# Reading a Minibinder Interface on a Cyanovirin-N Domain Protein

The most distinctive residue of this site was a tryptophan, a broad aromatic side chain among prolines, small polar residues and a few nonpolar ones. It belonged to a Cyanovirin-N domain protein from Herpetosiphon, the target of these notes. Cyanovirin-N itself, the family's namesake, is a lectin that binds high-mannose sugars.

Everything below, poses and outcomes alike, is a structure prediction model's view of the interface; none of it was measured in a laboratory.

Target sequence: MSVQEQAKEYVPAGSYQRTSQNINVTLTALCQKNDGSWVQSPPLSYSANQAGSITDLANMDGVLTLFTDNPANHNVSDNLGPFVPAGSYQRTSQQVSVTLNAVCQKIDGQWVPSQPLNYTAEQAANAKDIANRDGNLRLE

Starting binder, a 78-residue minibinder: MSAAARRFARLTSEYSALQLRAQAEGGADFDEFRREAIAILRELRELARELGLPEAERFYEELIRWYSDPENESRRLR

Structure prediction before any mutation:
């Protein structure tokens, strides 16, 4: 595992990273609250720049929450593969959905904001890459 | 990039930074956070429309609806 992959567990993997800047992630899930009921989380958004300081993404009583404190949380989960952000939230959440957007380089060299790429954890589990195809993010 | 595309890219970063800042402050004024989030999201929606990005426009419309729903007031920034 590369040092960049370890430091970027919270940024979806993929070849798109080589030709994309200003990467932003939005995470939603059906989260189990402390009382056992299930609620749709508020959307949690963060940038690749912020992800370098994230130590966990957690379900706090139905609210997806970033932690940036030190030391790292030992309960971090990465069981949903490289295209779904890591975090302890995975243990108590279902129907995980990721939306990814970035400024992508087109084949002609121009940089353009992408349309958002939205995918579920189930779609991510069947994927082999996230690629920038001429300014469009694709789950492949 | 056009001026609109540069502003769009900057505002996506500012929206993400707003959320981290609000969590660090403990969510003491959720109405202020919600108001700031909606303001940035509205600009992002308008820029997405100008840039011809209809999927981005729908995405920001949905986020605006989420922050505008009073049922979500107590679920942010715990």
């Amino acid at each position: 595992m590369s040092v960049q992959e370890q430091a970027k567990e919270y940024v979806p993997a993929g070849s798109y990273q080589r030709t994309s800047q200003n990467i932003n992630v939005t995470l939603t899930a059906l989260c189990q609250k402390n009382d056992g009921s299930w609620v749709q989380s508020p959307p949690l958004s963060y940038s690749a720049n912020q992800a370098g300081s994230i130590t966990d993404l957690a379900n706090m009583d139905g609210v997806l929450t970033l932690f940036t404190d030190n030391p790292a949380n030992h309960n971090v989960s990465d069981n949903l593969g490289p295209f779904v952000p890591a975090g302890s939230y995975q243990r108590t959440s279902q129907q995980v959905s990721v939306t990814l957007n970035a400024v992508c380089q087109k084949i002609d060299g121009q940089w353009v904001p992408s349309q958002p790429l939205n995918y579920t954890a189930e779609q991510a589990a069947n994927a082999k890459d996230i690629a920038n195809r001429d300014g469009n993010l694709r789950l492949e | 990039m056009s001026a609109a595309a540069r502003r769009f890219a900057r505002l996506t970063s500012e929206y993400s930074a707003l959320q981290l800042r609000a969590q660090a402050e403990g969510g003491a004024d959720f109405d202020e956070f919600r108001r700031e989030a909606i303001a940035i999201l509205r600009e992002l929606r308008e820029l997405a429309r100008e840039l011809g990005l209809p999927e981005a426009e729908r995405f920001y419309e949905e986020l605006i609806r989420w922050y505008s729903d009073p049922e979500n007031e107590s679920r942010r920034l715990r």

The tryptophan was the target's W111, and the binder's M1 lay against it. Binder helix 1 ran past the target's N22, N24, L44, S45, Y46 and Q50. Binder helix 3 and the loop before it met the target's Q115 and P116, the threonines T26 and T99, and the proline pair P42 and P43.

Each step altered two or three binder residues at once. The starting binder was the first parent sequence, and a variant replaced it only if predicted to bind better.

## 1. Positions 13 and 19

This step joined S to Q at position 13 with Q to L at position 19, both in binder helix 1. S13 hydrogen-bonded to the target's N22. Q19 touched the target's L44, and its side chain hydrogen-bonded to the backbone of S45.

According to the structural model, the two changes together left binding to the target about where it was, so the parent sequence stayed in place. Q13 kept the bond to N22 and added contact with it, while L19 kept only contact with S45. The extra reach of one side chain may have offset the polar contact lost by the other.

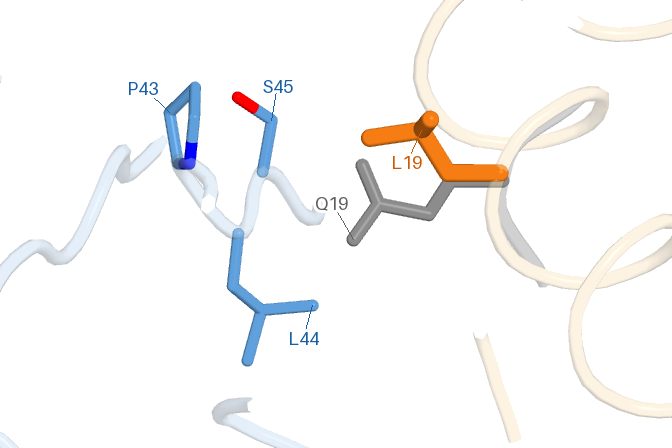
Q to L at position 19, with the old side chain in gray, the new one in orange and the target's P43, L44 and S45 in blue. Each close-up shows one of several predicted models, with close polar atoms joined by dashes; some don't hold up in repeat predictions, and the text doesn't count them.

## 2. Positions 1, 5 and 63

Three changes came together: M to L at position 1, A to F at position 5 and L to F at position 63. M1 had touched the target's V103 and W111, A5 its P113, and L63 its P43.

The variant with all three was predicted to engage the target far less strongly than the parent sequence did, and it was dropped. The model offered no trustworthy placement for any of the new side chains. Phenylalanine is much larger than alanine, so crowding near P113 is one possible reason, but the three changes were never separated.

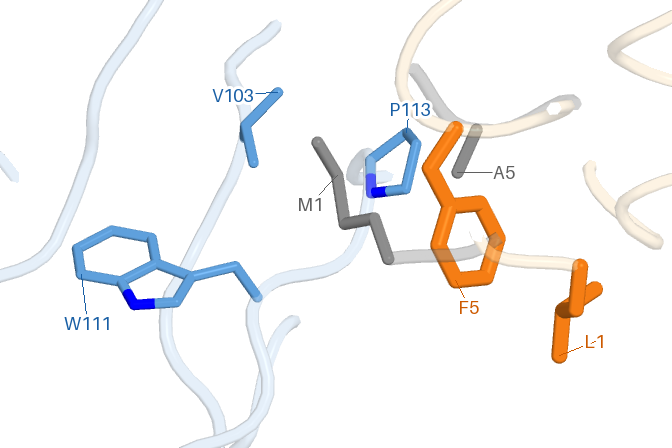
A to F at position 5 and M to L at position 1, laid onto the earlier pose near the target's V103, W111 and P113.

## 3. Positions 8, 17 and 59

Here F to W at position 8, A to L at position 17 and F to I at position 59 were tried together. F8 had rested against the target's P113, A17 had only grazed Q50, and F59 had touched T26 and T99.

Together these changes were predicted to lower binding by a wide margin, and the parent sequence was kept. No dependable contacts could be read for the variant. Isoleucine is nonpolar like phenylalanine but has no aromatic ring, which may have mattered beside the two threonines.

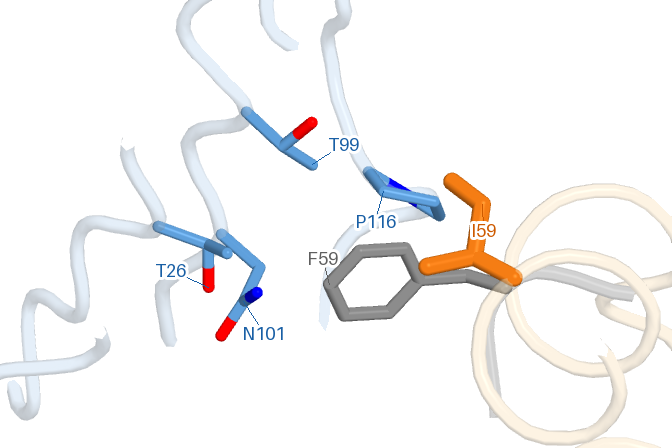
F to I at position 59, laid onto the earlier pose near the target's T26, T99, N101 and P116.

## 4. Positions 55 and 56

This step paired E to G at position 55 with A to S at position 56, at the binder's helix 3. Both old residues hydrogen-bonded to the target's Q115 through their own backbone. E55 also touched Q115 and P116, and A56 touched P116.

According to the structural model, the pair weakened binding to the target, and neither change was carried forward. The interface was no longer placed with confidence. Glycine has no side chain to replace glutamate's contacts, which is a likely part of the cost.

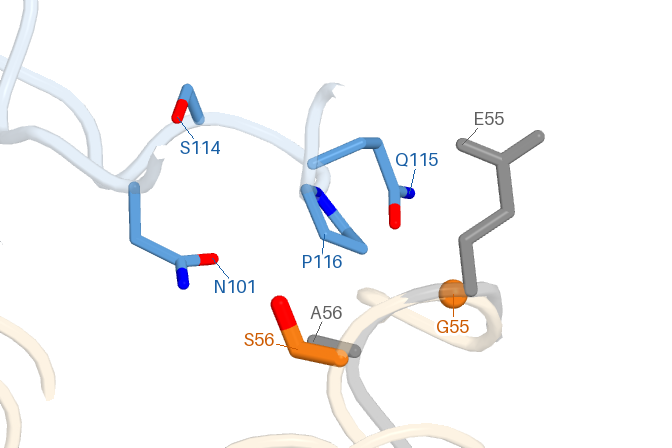
A to S at position 56 and E to G at position 55, near the target's N101, S114, Q115 and P116.

## 5. Positions 1 and 60

The changes were M to P at position 1 and Y to A at position 60. M1 lay against the target's V103 and W111, while Y60, in helix 3, made only slight contact with N101.

This variant of the binder was predicted to engage the target far less strongly than the parent sequence, which therefore stood. Neither new residue had a reliable position. Both replacements are smaller than what they replaced, so lost contact area is a reasonable guess.

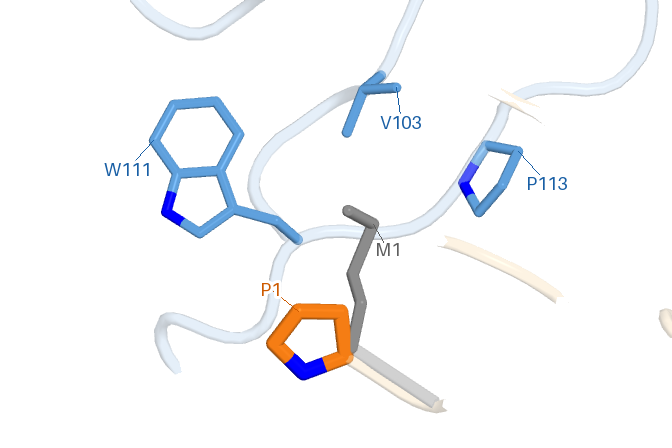
M to P at position 1, laid onto the earlier pose near the target's V103, W111 and P113.

## 6. Positions 20 and 59

L to M at position 20 was combined with F to A at position 59. L20, in helix 1, touched the target's Q50; F59, in helix 3, touched T26 and T99.

Here the two changes were predicted to lower binding greatly, and the parent sequence remained. The model gave no firm view of either contact afterwards. Methionine resembles leucine in size and polarity, whereas alanine removes the whole aromatic ring, so position 59 is the more natural suspect, though not a proven one.

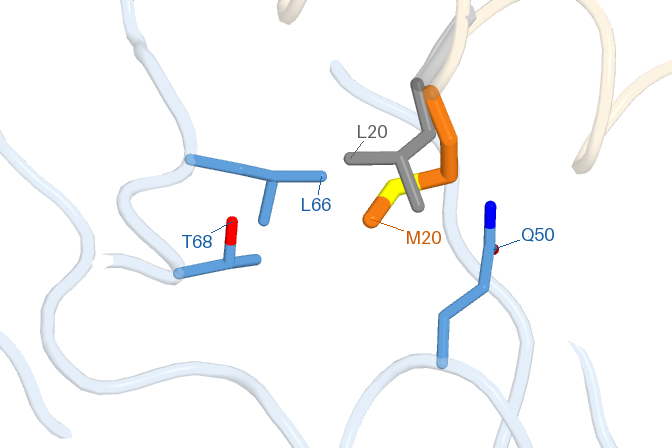
L to M at position 20, laid onto the earlier pose near the target's Q50, L66 and T68.

## 7. Positions 17 and 66

The pair was A to Y at position 17 and W to M at position 66. A17 had only skimmed the target's Q50. W66, in helix 3, lay against both P42 and P43.

According to the structural model, these changes together decreased binding to the target, and the parent sequence was retained. Y17 did gain fuller contact with Q50, and the binder's Y67 formed a side-chain hydrogen bond to the backbone of P43. M66, however, kept P43 and lost P42. Prolines often pair well with aromatic rings, and methionine has none, which may explain the loss.

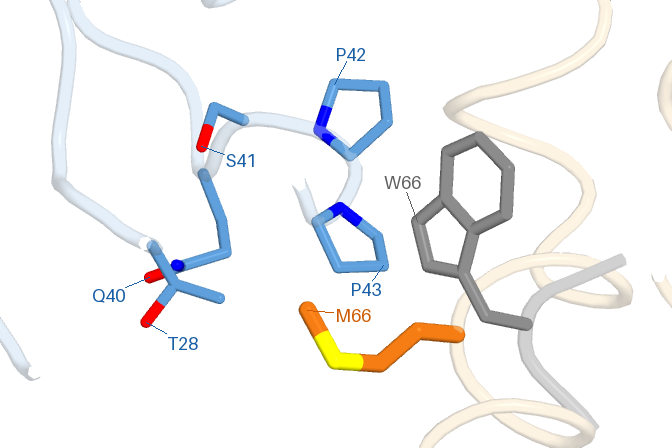
W to M at position 66, near the target's T28, Q40, S41, P42 and P43.

## 8. Positions 9 and 53

A to S at position 9 was tried with L to H at position 53. A9 made a backbone hydrogen bond to the target's N22, and L53, in the loop before helix 3, touched Q115.

The variant was predicted to engage the target far less strongly than the parent sequence did, so both changes were discarded. Its interface could not be placed reliably, and the contacts cannot explain the size of the drop. Histidine is more polar than leucine, which may have suited this spot poorly.

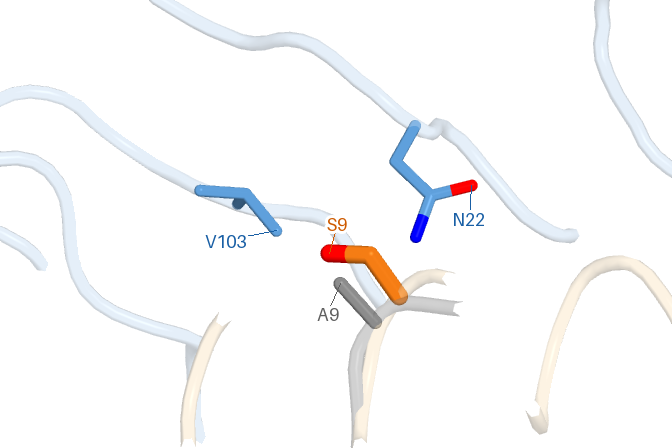
A to S at position 9, laid onto the earlier pose near the target's N22 and V103.

## 9. Positions 5 and 53

This step joined A to D at position 5 with L to I at position 53. A5 touched the target's P113 and L53 touched Q115.

Here the pair was predicted to lower binding by a large amount, leaving the parent sequence unchanged. No settled contacts remained to inspect. Aspartate puts a charge where a small nonpolar residue had met a proline, a plausible source of trouble.

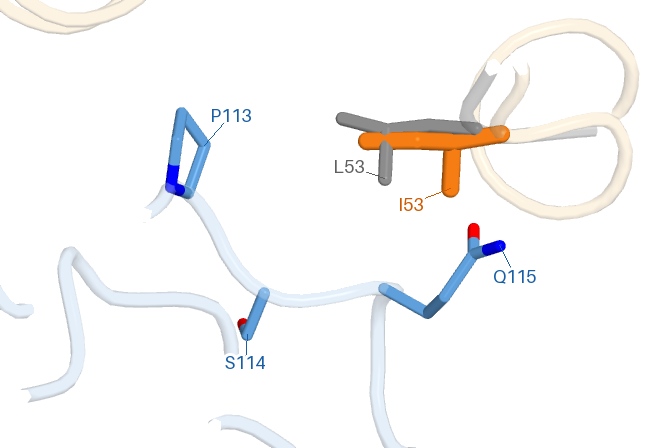
L to I at position 53, laid onto the earlier pose near the target's P113, S114 and Q115.

## 10. Positions 9 and 55

The changes were A to Y at position 9 and E to R at position 55. A9 had its backbone hydrogen bond to the target's N22. E55 had one to Q115, along with contacts to Q115 and P116.

According to the structural model, the two together sharply decreased binding to the target, and the parent sequence was kept. Neither new side chain was located with confidence. Tyrosine is far bulkier than alanine and may have been too large for position 9, but the arginine could equally be to blame.

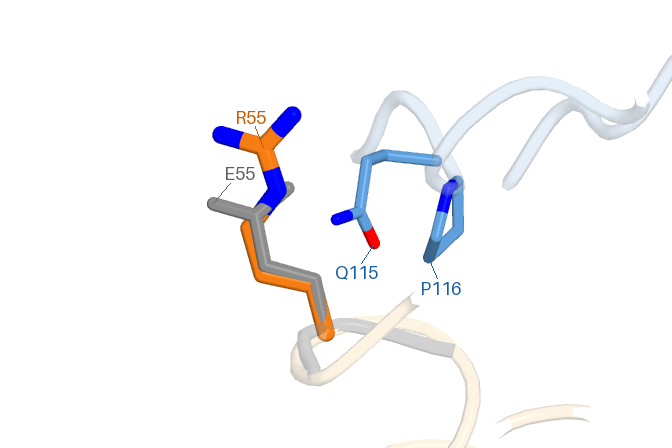
E to R at position 55, near the target's Q115 and P116.

## 11. Positions 16, 66 and 76

Three changes were combined: S to V at position 16, W to I at position 66 and R to W at position 76. S16 hydrogen-bonded to the target's N24, touched Y46 and made a backbone hydrogen bond to Q50. W66 covered P42 and P43, while R76 had no lasting contact.

This variant was predicted to engage the target far less strongly than the parent sequence, which stayed. The new contacts were too uncertain to read. As with methionine in step 7, isoleucine gave the two prolines no aromatic partner, which may have contributed.

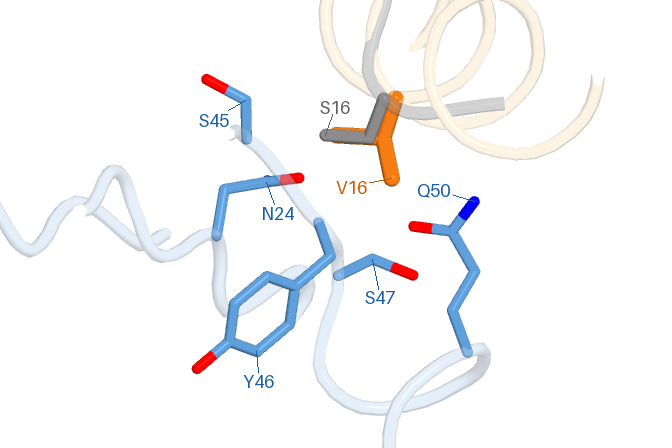
S to V at position 16, laid onto the earlier pose near the target's N24, S45, Y46, S47 and Q50.

## 12. Positions 9 and 55

Both positions were revisited, with A to V at position 9 and E to D at position 55. The old residues were those of step 10: A9 with its backbone hydrogen bond to the target's N22, and E55 bonded to Q115 and touching Q115 and P116.

Here the two changes were predicted to raise binding, and the variant became the new parent sequence. V9 now touched N22 and V103, and D55 kept every contact E55 had made. The binder's T12 lost its hydrogen bond to N24. Valine's added nonpolar surface beside V103 is the likeliest gain, though the pair was not split.

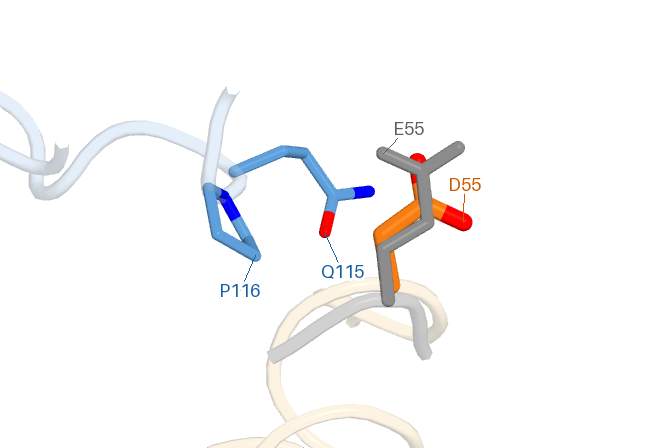
E to D at position 55, near the target's Q115 and P116.

## 13. Positions 16 and 19

S to V at position 16 was joined with Q to V at position 19. In the new parent sequence, S16 hydrogen-bonded to the target's N24 and touched Y46. Q19 touched S45, and its side chain hydrogen-bonded to that residue's backbone.

According to the structural model, the pair increased binding to the target, and both valines were carried forward. V16 touched N24, S45 and Y46, and the binder's L20 gained contact with Y46. V19 made only slight contact with S45, Y15 let go of S45, and Y67 let go of P43. Nonpolar surface near Y46 may have outweighed the lost polar bonds. V16 had also been part of step 11, so its companions probably mattered.

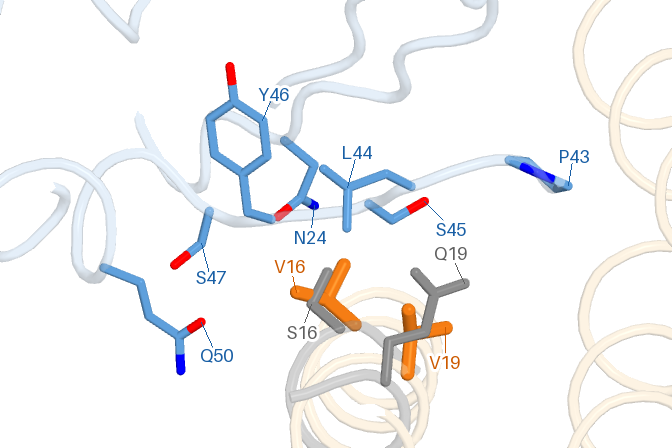
S to V at position 16 and Q to V at position 19, near the target's N24, P43, L44, S45, Y46, S47 and Q50.

## 14. Positions 51 and 53

The changes were L to R at position 51, in helix 2, and L to M at position 53. L51 had no steady contact with the target, and L53 touched P113 and Q115.

The variant was predicted to engage the target far less strongly than the parent sequence did, and it was set aside. Yet R51 reached P113, M53 touched P113, S114 and Q115, and T12 hydrogen-bonded to N22. Elsewhere, M1 lost W111, V9 lost V103 and V16 lost N24. The new contacts may not have repaid the nonpolar ones given up.

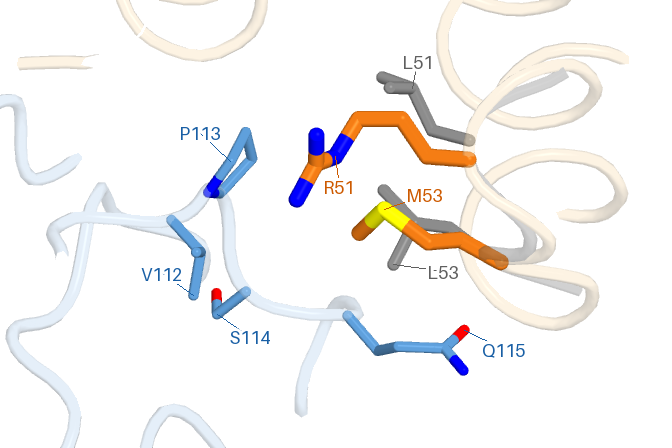
L to M at position 53 and L to R at position 51, near the target's V112, P113, S114 and Q115.

## 15. Positions 1 and 63

M to E at position 1 came with L to Y at position 63. M1 lay against the target's W111, and L63 against P43.

Here the pair was predicted to lower binding heavily, and the parent sequence held. The model could not settle on contacts for either residue. A charged glutamate is a poor substitute for a nonpolar side chain beside tryptophan, which may be part of the reason.

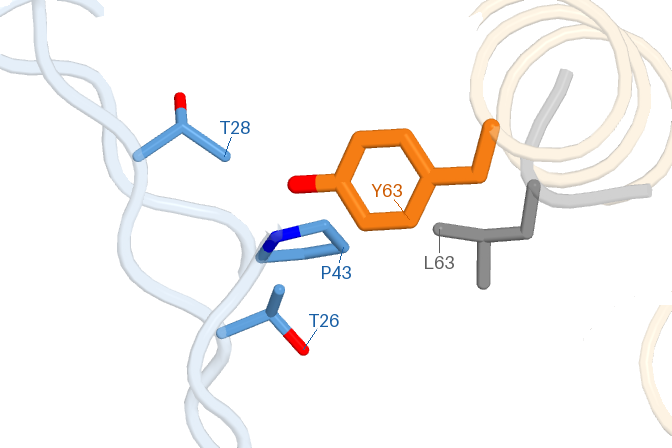
L to Y at position 63, near the target's T26, T28 and P43.

## 16. Positions 27, 73 and 77

This step combined G to Y at position 27, E to A at position 73 and L to W at position 77. None of the three old residues had a steady contact with the target.

According to the structural model, the three changes together greatly increased binding to the target, and the variant became the parent sequence. Y27 touched P42 and V63, and W77 touched V39, S41, P42 and V63; A73 still touched nothing. Nearby, V19 gained S45 and W66 gained S41, while Q23 gained L44 but lost its packing against T65 and L66. Two large aromatic side chains now covered a largely nonpolar patch, the probable source of the gain.

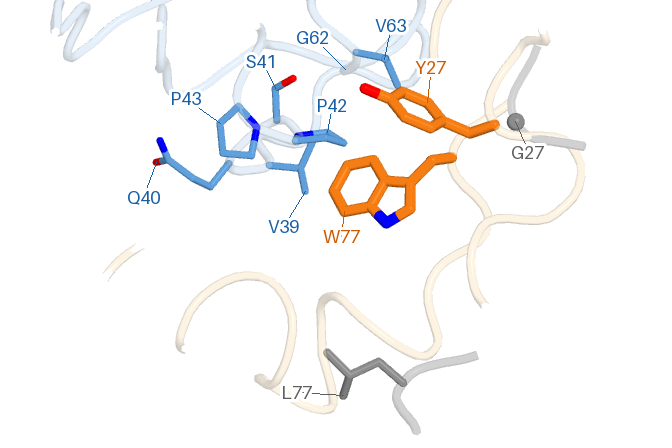
L to W at position 77 and G to Y at position 27, with the old binder laid onto the new pose, near the target's V39, Q40, S41, P42, P43, G62 and V63.

## 17. Positions 19 and 59

V to A at position 19 was paired with F to D at position 59. V19 touched the target's L44 and S45, and F59 touched T26, T99 and P116.

This variant was predicted to engage the target far less strongly than the parent sequence, which was kept. No contact of either new residue was dependable. Aspartate replaced an aromatic ring with a small charged group, and alanine trimmed nonpolar surface; the first seems the harsher change.

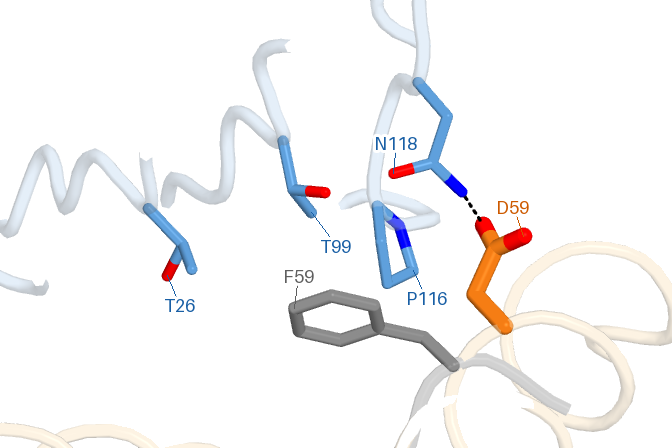
F to D at position 59, near the target's T26, T99, P116 and N118.

## 18. Positions 15 and 27

The changes were Y to F at position 15 and Y to H at position 27. Y15 had only light contact with the target's S45, while Y27 touched P42 and V63.

Here the two changes were predicted to lower binding strongly, so the parent sequence stood. F15 met S45 more fully, but H27 had no steady contact. V16 exchanged N24 for S47, V19 lost S45 and L20 lost Y46, while Q23 gained T65 and W66 gained Q40. Histidine is smaller and more polar than tyrosine, which may be why the contacts with P42 and V63 vanished.

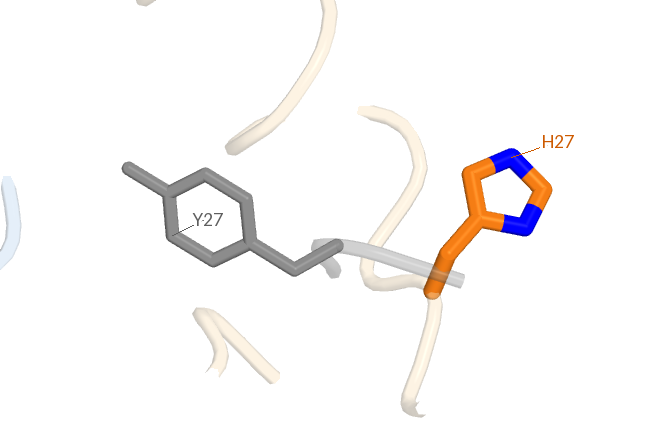
Y to H at position 27, with the old binder laid onto the new pose; no target residue is close enough to be drawn.

## 19. Positions 53 and 56

L to E at position 53 was tried with A to S at position 56. L53 touched the target's Q115. A56 made a backbone hydrogen bond to Q115 and touched P116.

According to the structural model, the pair markedly decreased binding to the target, and neither change was kept. E53 had only faint contact with Q115, and S56 kept P116 but not the hydrogen bond. Y15 gained S45 and L20 gained L66, while V16 lost N24, V19 lost S45 and Q23 lost L44. Glutamate's charge probably suited this spot less well than leucine.

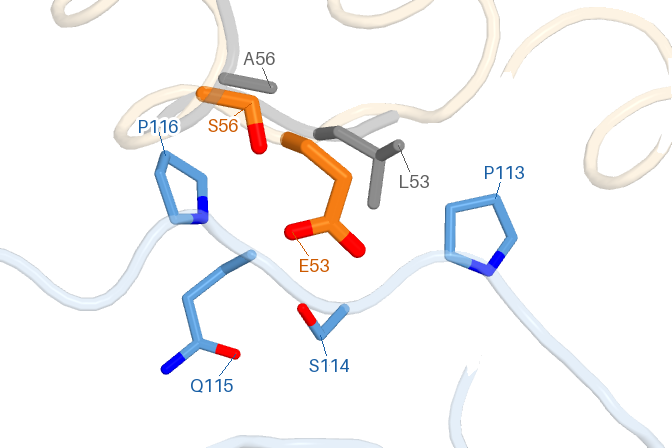
A to S at position 56 and L to E at position 53, near the target's P113, S114, Q115 and P116.

## The overall best design

The design from step 16 remained the overall best, with predicted binding far stronger than that of the starting binder.

Final binder sequence: MSAAARRFVRLTSEYVALVLRAQAEGYADFDEFRREAIAILRELRELARELGLPDAERFYEELIRWYSDPENASRRWR

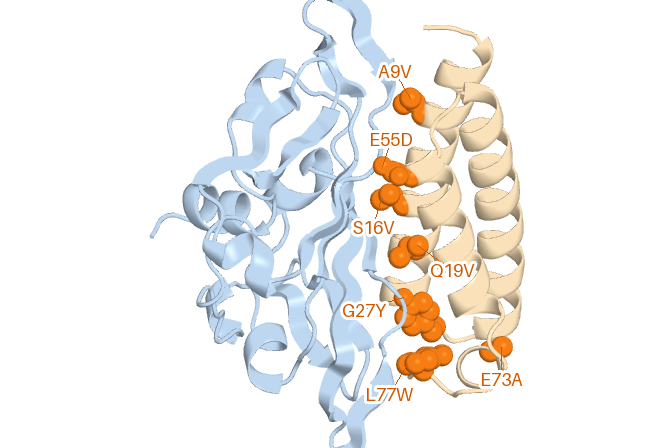
The whole final complex, target in pale blue and binder in pale orange, with the side chains that differ from the start shown as orange spheres.

## What this target wants from a binder

Every step mixed changes, so these lessons are what the predictions favored, not proof about single residues.

Around the target's P42 and V63, they favored large aromatic side chains: W66, Y27 and W77 on the binder. Methionine and isoleucine at 66, and histidine at 27, all appeared in weaker variants.

Along helix 1, they favored modest nonpolar residues. V9 met N22 and V103, V16 and L20 met Y46, and V19 met L44 and S45. Serine and tyrosine at 9, and alanine at 19, came with losses. V16 appeared in both a weaker and a stronger variant, so it depended on its setting.

Beside T26, T99 and P116, F59 was worth keeping: isoleucine, alanine and aspartate all accompanied large predicted losses. Near Q115 and P116, the favored set was L53, D55 and A56. Histidine, isoleucine, methionine and glutamate at 53 all fared badly in company, as did glycine and arginine at 55 and serine at 56.

Next to P113, A5 and F8 were best left alone, as was L63 beside P43. M1 is less certain: its replacements all sat in weaker variants, yet it was not among the final design's confident contacts, so even the distinctive W111 was not clearly held. The main things to avoid were charge in nonpolar contacts, the loss of aromatic rings near the prolines and threonines, and the assumption that a new contact pays for those lost elsewhere.